Client: What is the starting design, and how does it sit on its target?

Consultant: It is a 68-residue minibinder against a bacterial phosphoglycolate phosphatase. Every structure and binding outcome here is predicted by computation, not measured.

Client: These are the sequences.

Target: MRFEGVIFDLDGTLADTLEDLADSMNRVLALQGFPVHSYDAYRYFIGKGIKNLVAETLPPDKRSKEYVARSYELIIADYCKNYLVKTRLYDGIADLVNRLRGHGVKLAVFSNKPDDLTKRIVEALMGTESFEMVLGAQAGMPVKPDPVGALLISTHLGIAPGNILYLGDTDIDMMTANNAGMFAVGALWGFRTKDELLANGARAVIGHPLEMLQIMGI

Starting design: MEDIDELLEKFDLKAVLEKIISEIKNPKAREIYRLVFEKQKTPEAKEEFLRVLYRYRKRIKENGDYYF

The two are predicted to dock like this:
């Protein structure tokens, strides 16, 4: 078996977090008297970290360091209370994880979401025992598409990057996988289109989690 | 920065790492790269890590920082 490990993104890949993140950000925008955005718009705001989400959703003339810092504090406070209101695993994810573990495949989660929140969501929805490593954003640690986090996971798993499959739903994930020398697979059930995933280096795309078993030959 | 093959000919692997990460202002970020480098178990794995990192850092210089 060529692939001995799988790295999963969280938002838009393992878990449908769109509406909870959007609802938290929209409450923060509304509190400040700023325009809110549709859920469809949030498909393009999510994936580069919460600070980027804040910067992109604020009005163009309200993106000073002070407004970004203020809004970041507000969304973190809101989201820490509200991250599991609508958030659910995508259909087929639990089955895929169980099947991969049953074949001795080592699993990890890698997200640009703050590390504490990443770990909380994974624990709540699956239990962290399902994964060898759960890694979110930490102060000072470069975020995706920097490959260092993915390479740290590779080292932790004891698996060369070329034997790791990286499943994600955005351009950032495809870039991260390619920057790390891993096999990039695009999840079509997440936030971005097939064309965006292929244009950014997806080596394959799948419409349902269990299709990954065919890519892995298991 | 010189071509990665030239760097690997002129300098030992740790020195090549330091040259690649020298432009990173955040000292904690540099320490994370050093940590991952030191965890590579063979000289061949260390060299592969450096080539991956060099390619990524070169692309950032050409296209700018995508985040923050």
């Amino acid at each position: 078996m060529r692939f001995e490990g799988v790295i999963f993104d969280l938002d838009g890949t393992l878990a449908d977090t769109l509406e909870d993140l959007a609802d938290s950000m929209n409450r923060v925008l509304a509190l400040q008297g700023f325009p809110v955005h549709s859920y469809d718009a949030y498909r393009y705001f999510i994936g580069k970290g919460i600070k980027n989400l804040v910067a992109e959703t604020l009005p163009p003339d309200k993106r000073s360091k002070e407004y970004v810092a203020r809004s970041y504090e507000l969304i973190i406070a809101d989201y820490c209370k509200n991250y599991l209101v609508k958030t659910r695993l995508y259909d087929g994810i639990a089955d895929l994880v169980n099947r991969l573990r049953g074949h001795g495949v080592k699993l990890a989660v890698f997200s640009n979401k703050p590390d504490d929140l990443t770990k909380r969501i994974v624990e709540a929805l699956m239990g962290t025992e399902s994964f060898e490593m759960v890694l979110g954003a930490q102060a000072g640690m470069p975020v995706k598409p920097d490959p260092v986090g993915a390479l740290l996971i590779s080292t932790h798993l004891g698996i060369a990057p070329g034997n790791i499959l990286y499943l994600g739903d955005t351009d950032i994930d495809m870039m991260t996988a390619n920057n790390a020398g891993m096999f990039a697979v695009g999840a079509l059930w997440g936030f971005r289109t097939k064309d965006e995933l292929l244009a950014n280096g997806a080596r394959a795309v799948i419409g349902h989690p269990l299709e990954m078993l065919q890519i892995m030959g298991i | 920065m010189e071509d990665i093959d030239e760097l690997l000919e002129k300098f030992d692997l740790k020195a090549v790492l330091e040259k690649i990460i020298s432009e990173i202002k955040n000292p904690k970020a540099r320490e994370i790269y050093r940590l991952v480098f030191e965890k590579q178990k063979t000289p061949e794995a260390k060299e592969e890590f450096l080539r991956v990192l060099y390619r990524y850092r070169k692309r950032i210089k050409e296209n700018g920082d995508y985040y923050f």

Consultant: The binder rests its third and fourth helices on a patch that includes the target's nonpolar Val148, Leu151 and Leu152, with hydrogen bonds to Asp146, Thr155 and Asn179. Residues numbered 139 and above are the target's; the lower numbers are the binder's.

Client: What happens with valine in place of Gln40 and tyrosine in place of Arg57?

Consultant: Gln40, in a loop, hydrogen-bonds to Thr155, while Arg57 on helix 4 has no lasting contact. Predicted affinity falls sharply, and no reliable binding pose emerges. Valine cannot make that side-chain bond, but either substitution could be responsible.

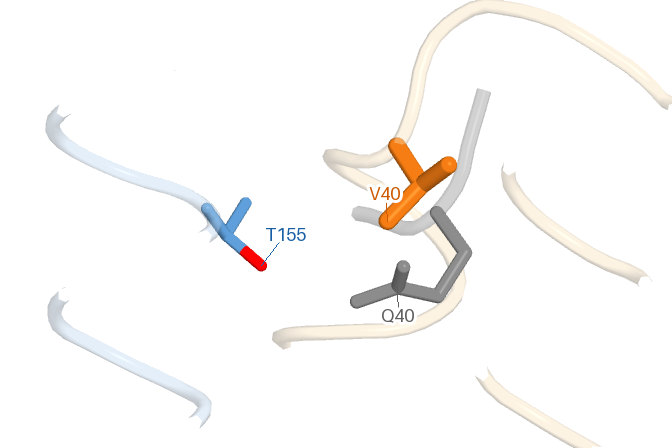
Valine in place of Gln40 near the target's Thr155, with the old side chain gray, the new one orange and target residues blue. Dashes in these pictures mark polar contacts in a single prediction; the description keeps to bonds found in a majority of the models.

Client: And tyrosine in place of Arg55, with arginine in place of Tyr56?

Consultant: On helix 4, Arg55 grazes Asn178 and Asn179, and Tyr56 lies against Asp146, Pro147 and Asn179. This is predicted to impair binding severely, leaving the binder's position uncertain. Losing the ring at 56 is a plausible cause, though not separable from the other change.

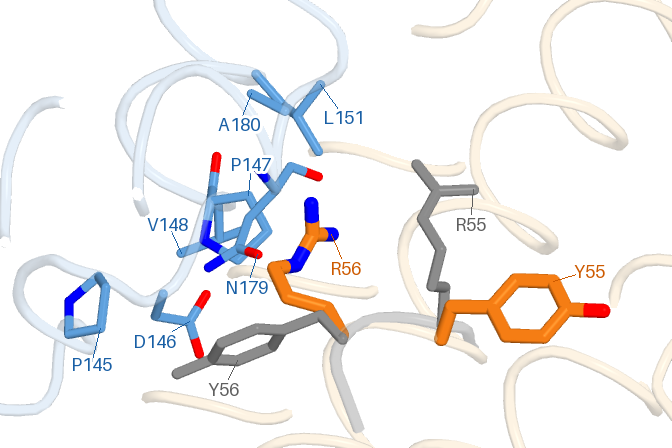
Tyrosine in place of Arg55 and arginine in place of Tyr56, overlaid on the earlier pose near Asp146, Pro147 and Asn179.

Client: What about tryptophan in place of Tyr33?

Consultant: Tyr33, on helix 3, hydrogen-bonds to Asp146 and leans on Val148. Predicted affinity drops steeply, with no dependable pose. Tryptophan is bulkier and lacks the hydroxyl, so being aromatic seems insufficient here.

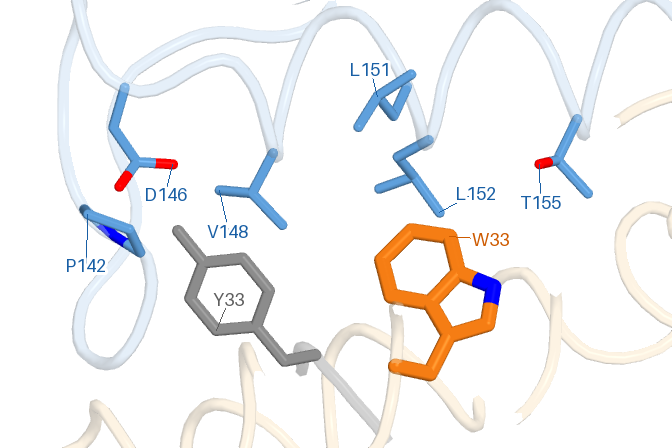
Tryptophan in place of Tyr33, with the target's Asp146 and Val148.

Client: Aspartate in place of Ala29, and phenylalanine in place of Arg59?

Consultant: Ala29 nestles against Pro142, and Arg59 hydrogen-bonds to Asn179. The pair is predicted to impair binding greatly, and the docking becomes uncertain. Placing a charge against proline could hurt, as could removing a hydrogen-bond donor.

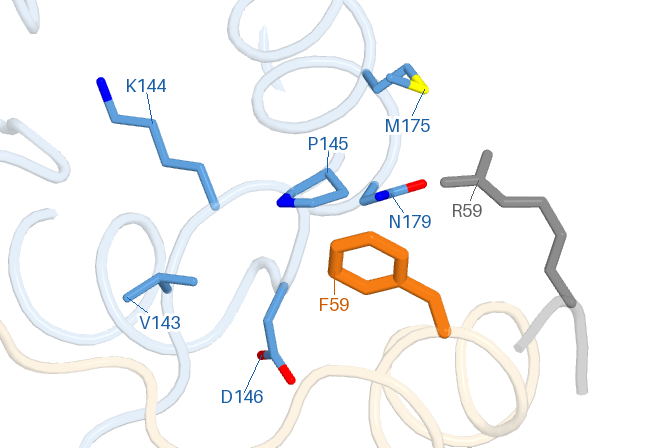
Phenylalanine in place of Arg59, overlaid on the earlier pose near Asp146 and Asn179.

Client: How about glycine in place of Val36, with asparagine in place of Tyr56?

Consultant: Val36 covers Leu151 and Leu152, and Tyr56 lies along Asp146, Pro147 and Asn179. Predicted affinity falls a long way, without a trustworthy pose. Both substitutions remove packing surface, and glycine may also loosen helix 3.

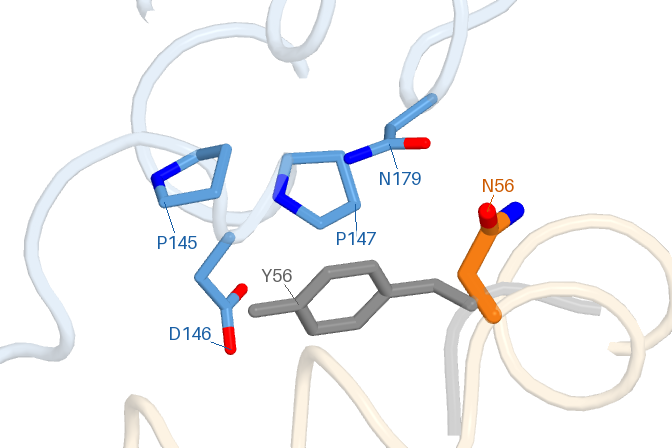
Asparagine in place of Tyr56, overlaid on the earlier pose near Asp146, Pro147 and Asn179.

Client: Take glutamate in place of Tyr33, histidine in place of Phe49 and phenylalanine in place of Tyr56.

Consultant: Phe49 rests on Leu151, while both tyrosines meet Asp146. The combination is predicted to impair binding heavily, and no convincing complex forms. Glutamate might repel Asp146, and histidine is a more polar partner for leucine, but the effects are entangled.

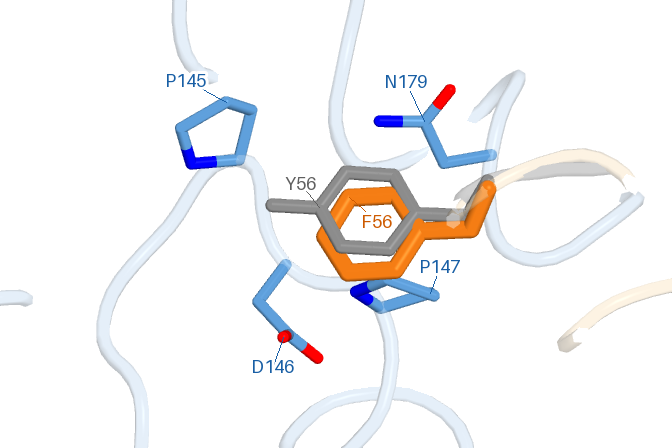
Phenylalanine in place of Tyr56, overlaid on the earlier pose near Asp146, Pro147 and Asn179.

Client: What of isoleucine in place of Val52 and leucine in place of Lys58?

Consultant: Both lie on helix 4, where Val52 touches Leu151 and Ala180, and Lys58 has no regular partner. Predicted affinity rises, making this the running best. Ile52 also reaches Pro161, Lys39 picks up Leu152, and Leu58 stays off the target. The extra carbon at 52 may fill a nonpolar gap, although Leu58 could contribute indirectly.

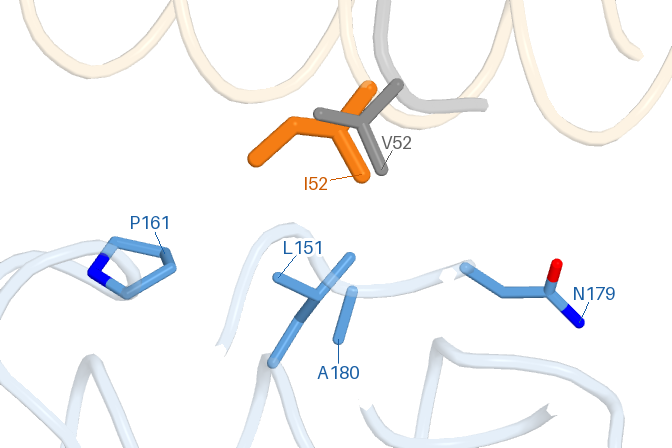
Isoleucine in place of Val52, among the target's Leu151, Pro161 and Ala180.

Client: From there, arginine in place of Glu48, methionine in place of Ile52 and phenylalanine in place of Tyr56?

Consultant: Glu48 brushes Pro161, Ile52 contacts Leu151, Pro161 and Ala180, and Tyr56 still lies along Asp146, Pro147 and Asn179. This variant is predicted to impair binding substantially. Neither Arg48 nor Met52 holds Pro161, and Gln40 loses its bond to Thr155. Phe56 keeps the same neighbors but has no hydroxyl. Any of the three could be costly.

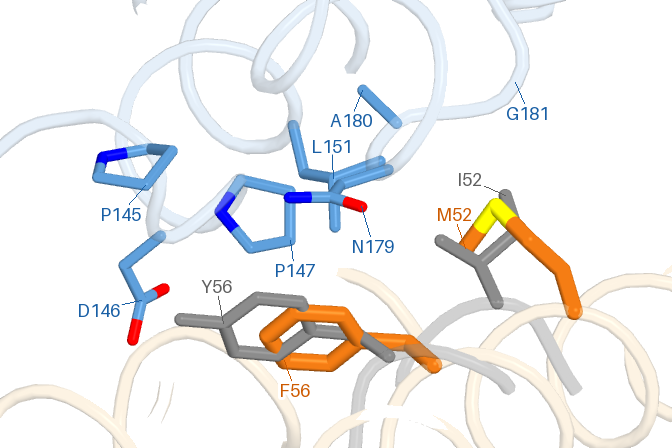
Methionine in place of Ile52 and phenylalanine in place of Tyr56, near Asp146, Pro147, Leu151 and Ala180.

Client: And leucine in place of Ile32?

Consultant: In the running best, Ile32 on helix 3 sits against Met141, Pro142 and Val148. Predicted affinity rises sharply, so this becomes the running best. Leu32 keeps Met141 and Val148 but releases Pro142, and hydrogen bonds appear elsewhere: Asn26 to the Gly140 backbone, Tyr33 to the Val148 backbone, and Tyr56 to Asp146. Leucine branches farther from the main chain, which may let the helix settle and bring those polar groups into line.

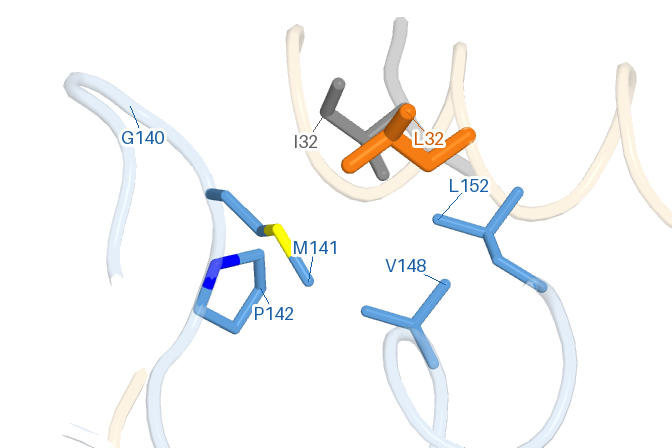
Leucine in place of Ile32, beside the target's Met141, Pro142 and Val148.

Client: What about isoleucine in place of Leu32, together with glutamate in place of Tyr67?

Consultant: Leu32 contacts Met141 and Val148, and Tyr67, in the binder's tail, rests on Pro145. Predicted affinity falls steeply. Ile32 touches the same residues, yet the bonds from Tyr33 to Val148 and from Tyr56 to Asp146 disappear, supporting the idea that shape at 32 positions the tyrosines. Glu67 also leaves Pro145, which may add to the loss.

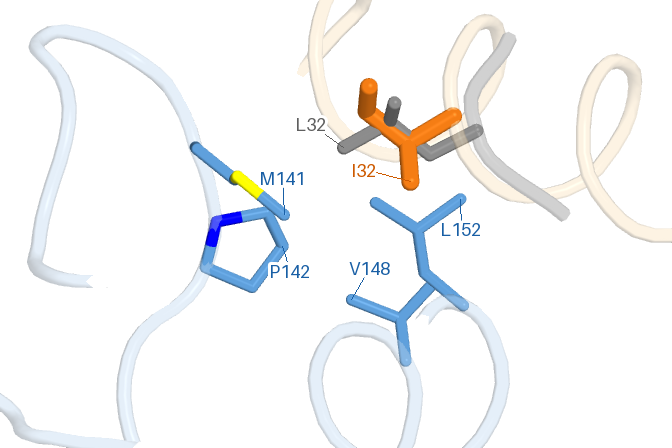
Isoleucine in place of Leu32, near Met141, Pro142 and Val148.

Client: How does leucine in place of Tyr56 fare?

Consultant: Tyr56 now hydrogen-bonds to Asp146 as well as pressing against it, Pro147 and Asn179. The substitution is predicted to impair binding markedly. Leu56 retains Pro147 and Asn179 but loses Asp146, which Tyr67 now touches. Nonpolar bulk apparently cannot replace a ring tipped with a hydroxyl.

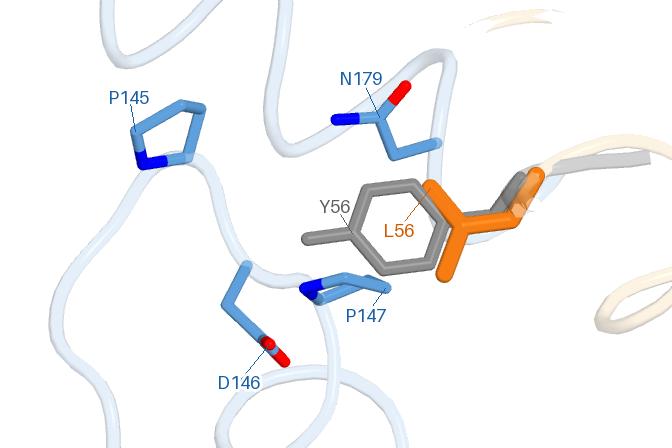
Leucine in place of Tyr56, with Asp146, Pro147 and Asn179.

Client: Consider arginine in place of Tyr33, proline in place of Arg59 and glutamate in place of Tyr67.

Consultant: Tyr33 bonds to Asp146 and the Val148 backbone, Arg59 bonds to Asn179, and Tyr67 covers Pro145. Predicted affinity plunges, and the binder has no well-defined placement. Three contacting side chains change at once, and proline may distort helix 4, so no single cause stands out.

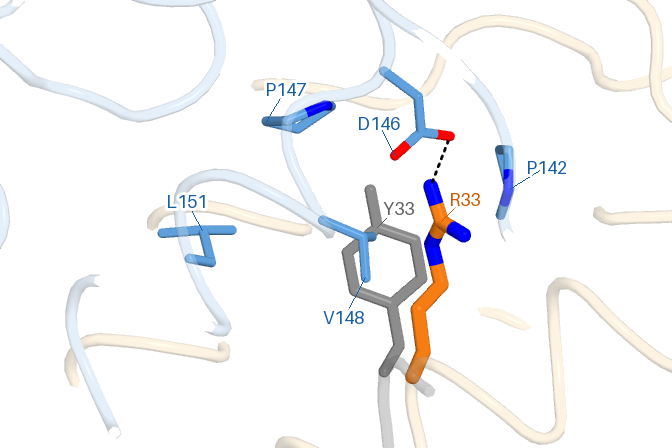
Arginine in place of Tyr33, near Asp146 and Val148.

Client: Glutamate in place of Leu35, and lysine in place of Ile60?

Consultant: Leu35 on helix 3 only skims Leu152, and Ile60 makes no consistent contact. Predicted affinity is essentially unchanged, and the running best stays. Glu35 likewise skims Leu152 and Lys60 stays clear, suggesting that these peripheral positions tolerate charge.

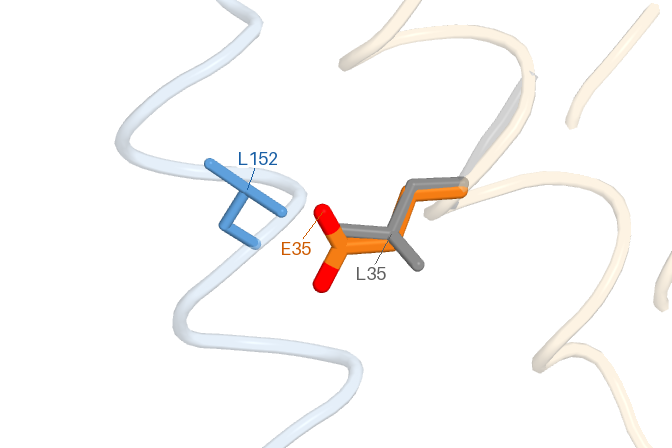
Glutamate in place of Leu35, beside the target's Leu152.

Client: And methionine in place of Ile24, glutamate in place of Leu35 and asparagine in place of Gln40?

Consultant: Ile24 lies in a loop without steady target contact, Leu35 skims Leu152, and Gln40 bonds to Thr155. This variant is predicted to improve binding and becomes the running best. Glu35 now packs against Leu152, the shorter Asn40 only grazes Thr155, and Met24 stays off the target. These contacts do not clearly explain the gain, but the bond from position 40 appears dispensable here.

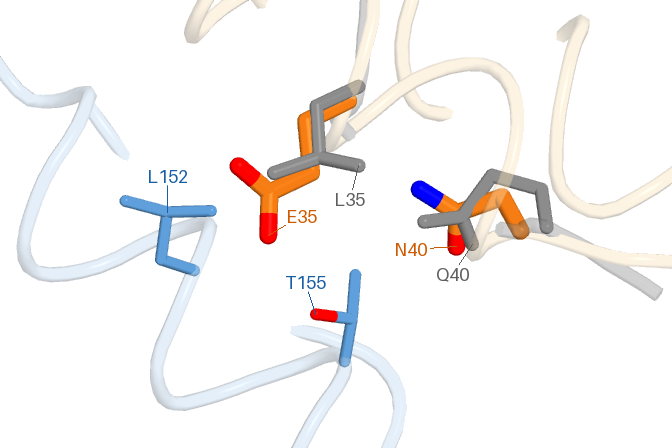
Glutamate in place of Leu35 and asparagine in place of Gln40, with Leu152 and Thr155.

Client: What about methionine in place of Tyr56?

Consultant: Tyr56 still bonds to Asp146 and lies against Pro147 and Asn179. Predicted affinity falls considerably. Met56 keeps Pro147 and Asn179 but loses Asp146, and Ile52 slips off Leu151. As with leucine, the missing ring and hydroxyl probably matter.

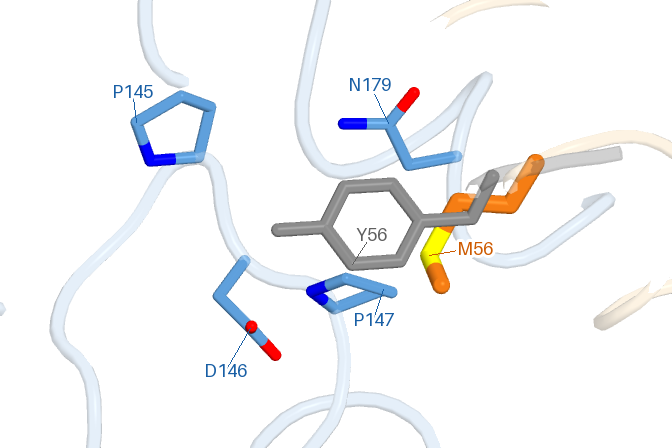
Methionine in place of Tyr56, near Asp146, Pro147 and Asn179.

Client: Which design is best overall?

Consultant: The one carrying Met24, Leu32, Glu35, Asn40, Ile52 and Leu58. Its predicted affinity is far above the starting design's, and its interface is modelled with confidence.

Final design: MEDIDELLEKFDLKAVLEKIISEMKNPKARELYREVFEKNKTPEAKEEFLRILYRYRLRIKENGDYYF

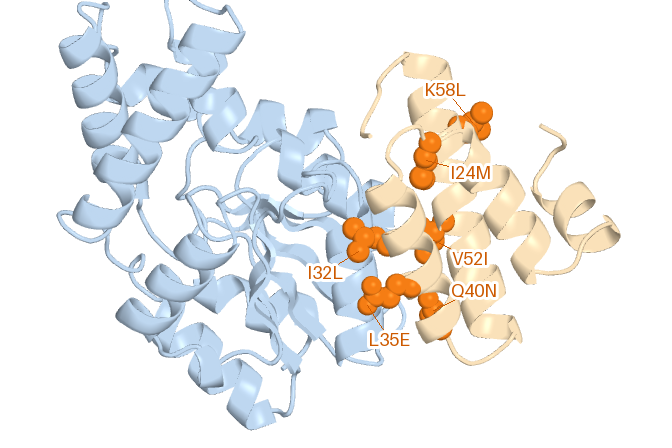
The whole final complex, with the target pale blue, the binder pale orange and side chains that differ from the start as orange spheres.

Client: So what does this target want from a binder?

Consultant: The predictions favor tyrosines at binder positions 33 and 56, both hydrogen-bonding to the target's Asp146, and leucine rather than isoleucine at 32, against Met141 and Val148. The best design also covers the Leu151 patch with nonpolar Val36, Phe49 and Ile52, and keeps little Ala29 against Pro142, Arg59 bonded to Asn179 and Tyr67 on Pro145, though none of these is changed alone. Positions 35 and 60 appear to accept charge. Avoid replacing either tyrosine, even with another aromatic, and be wary of charges against the target's prolines or of glycine and proline within the contacting helices.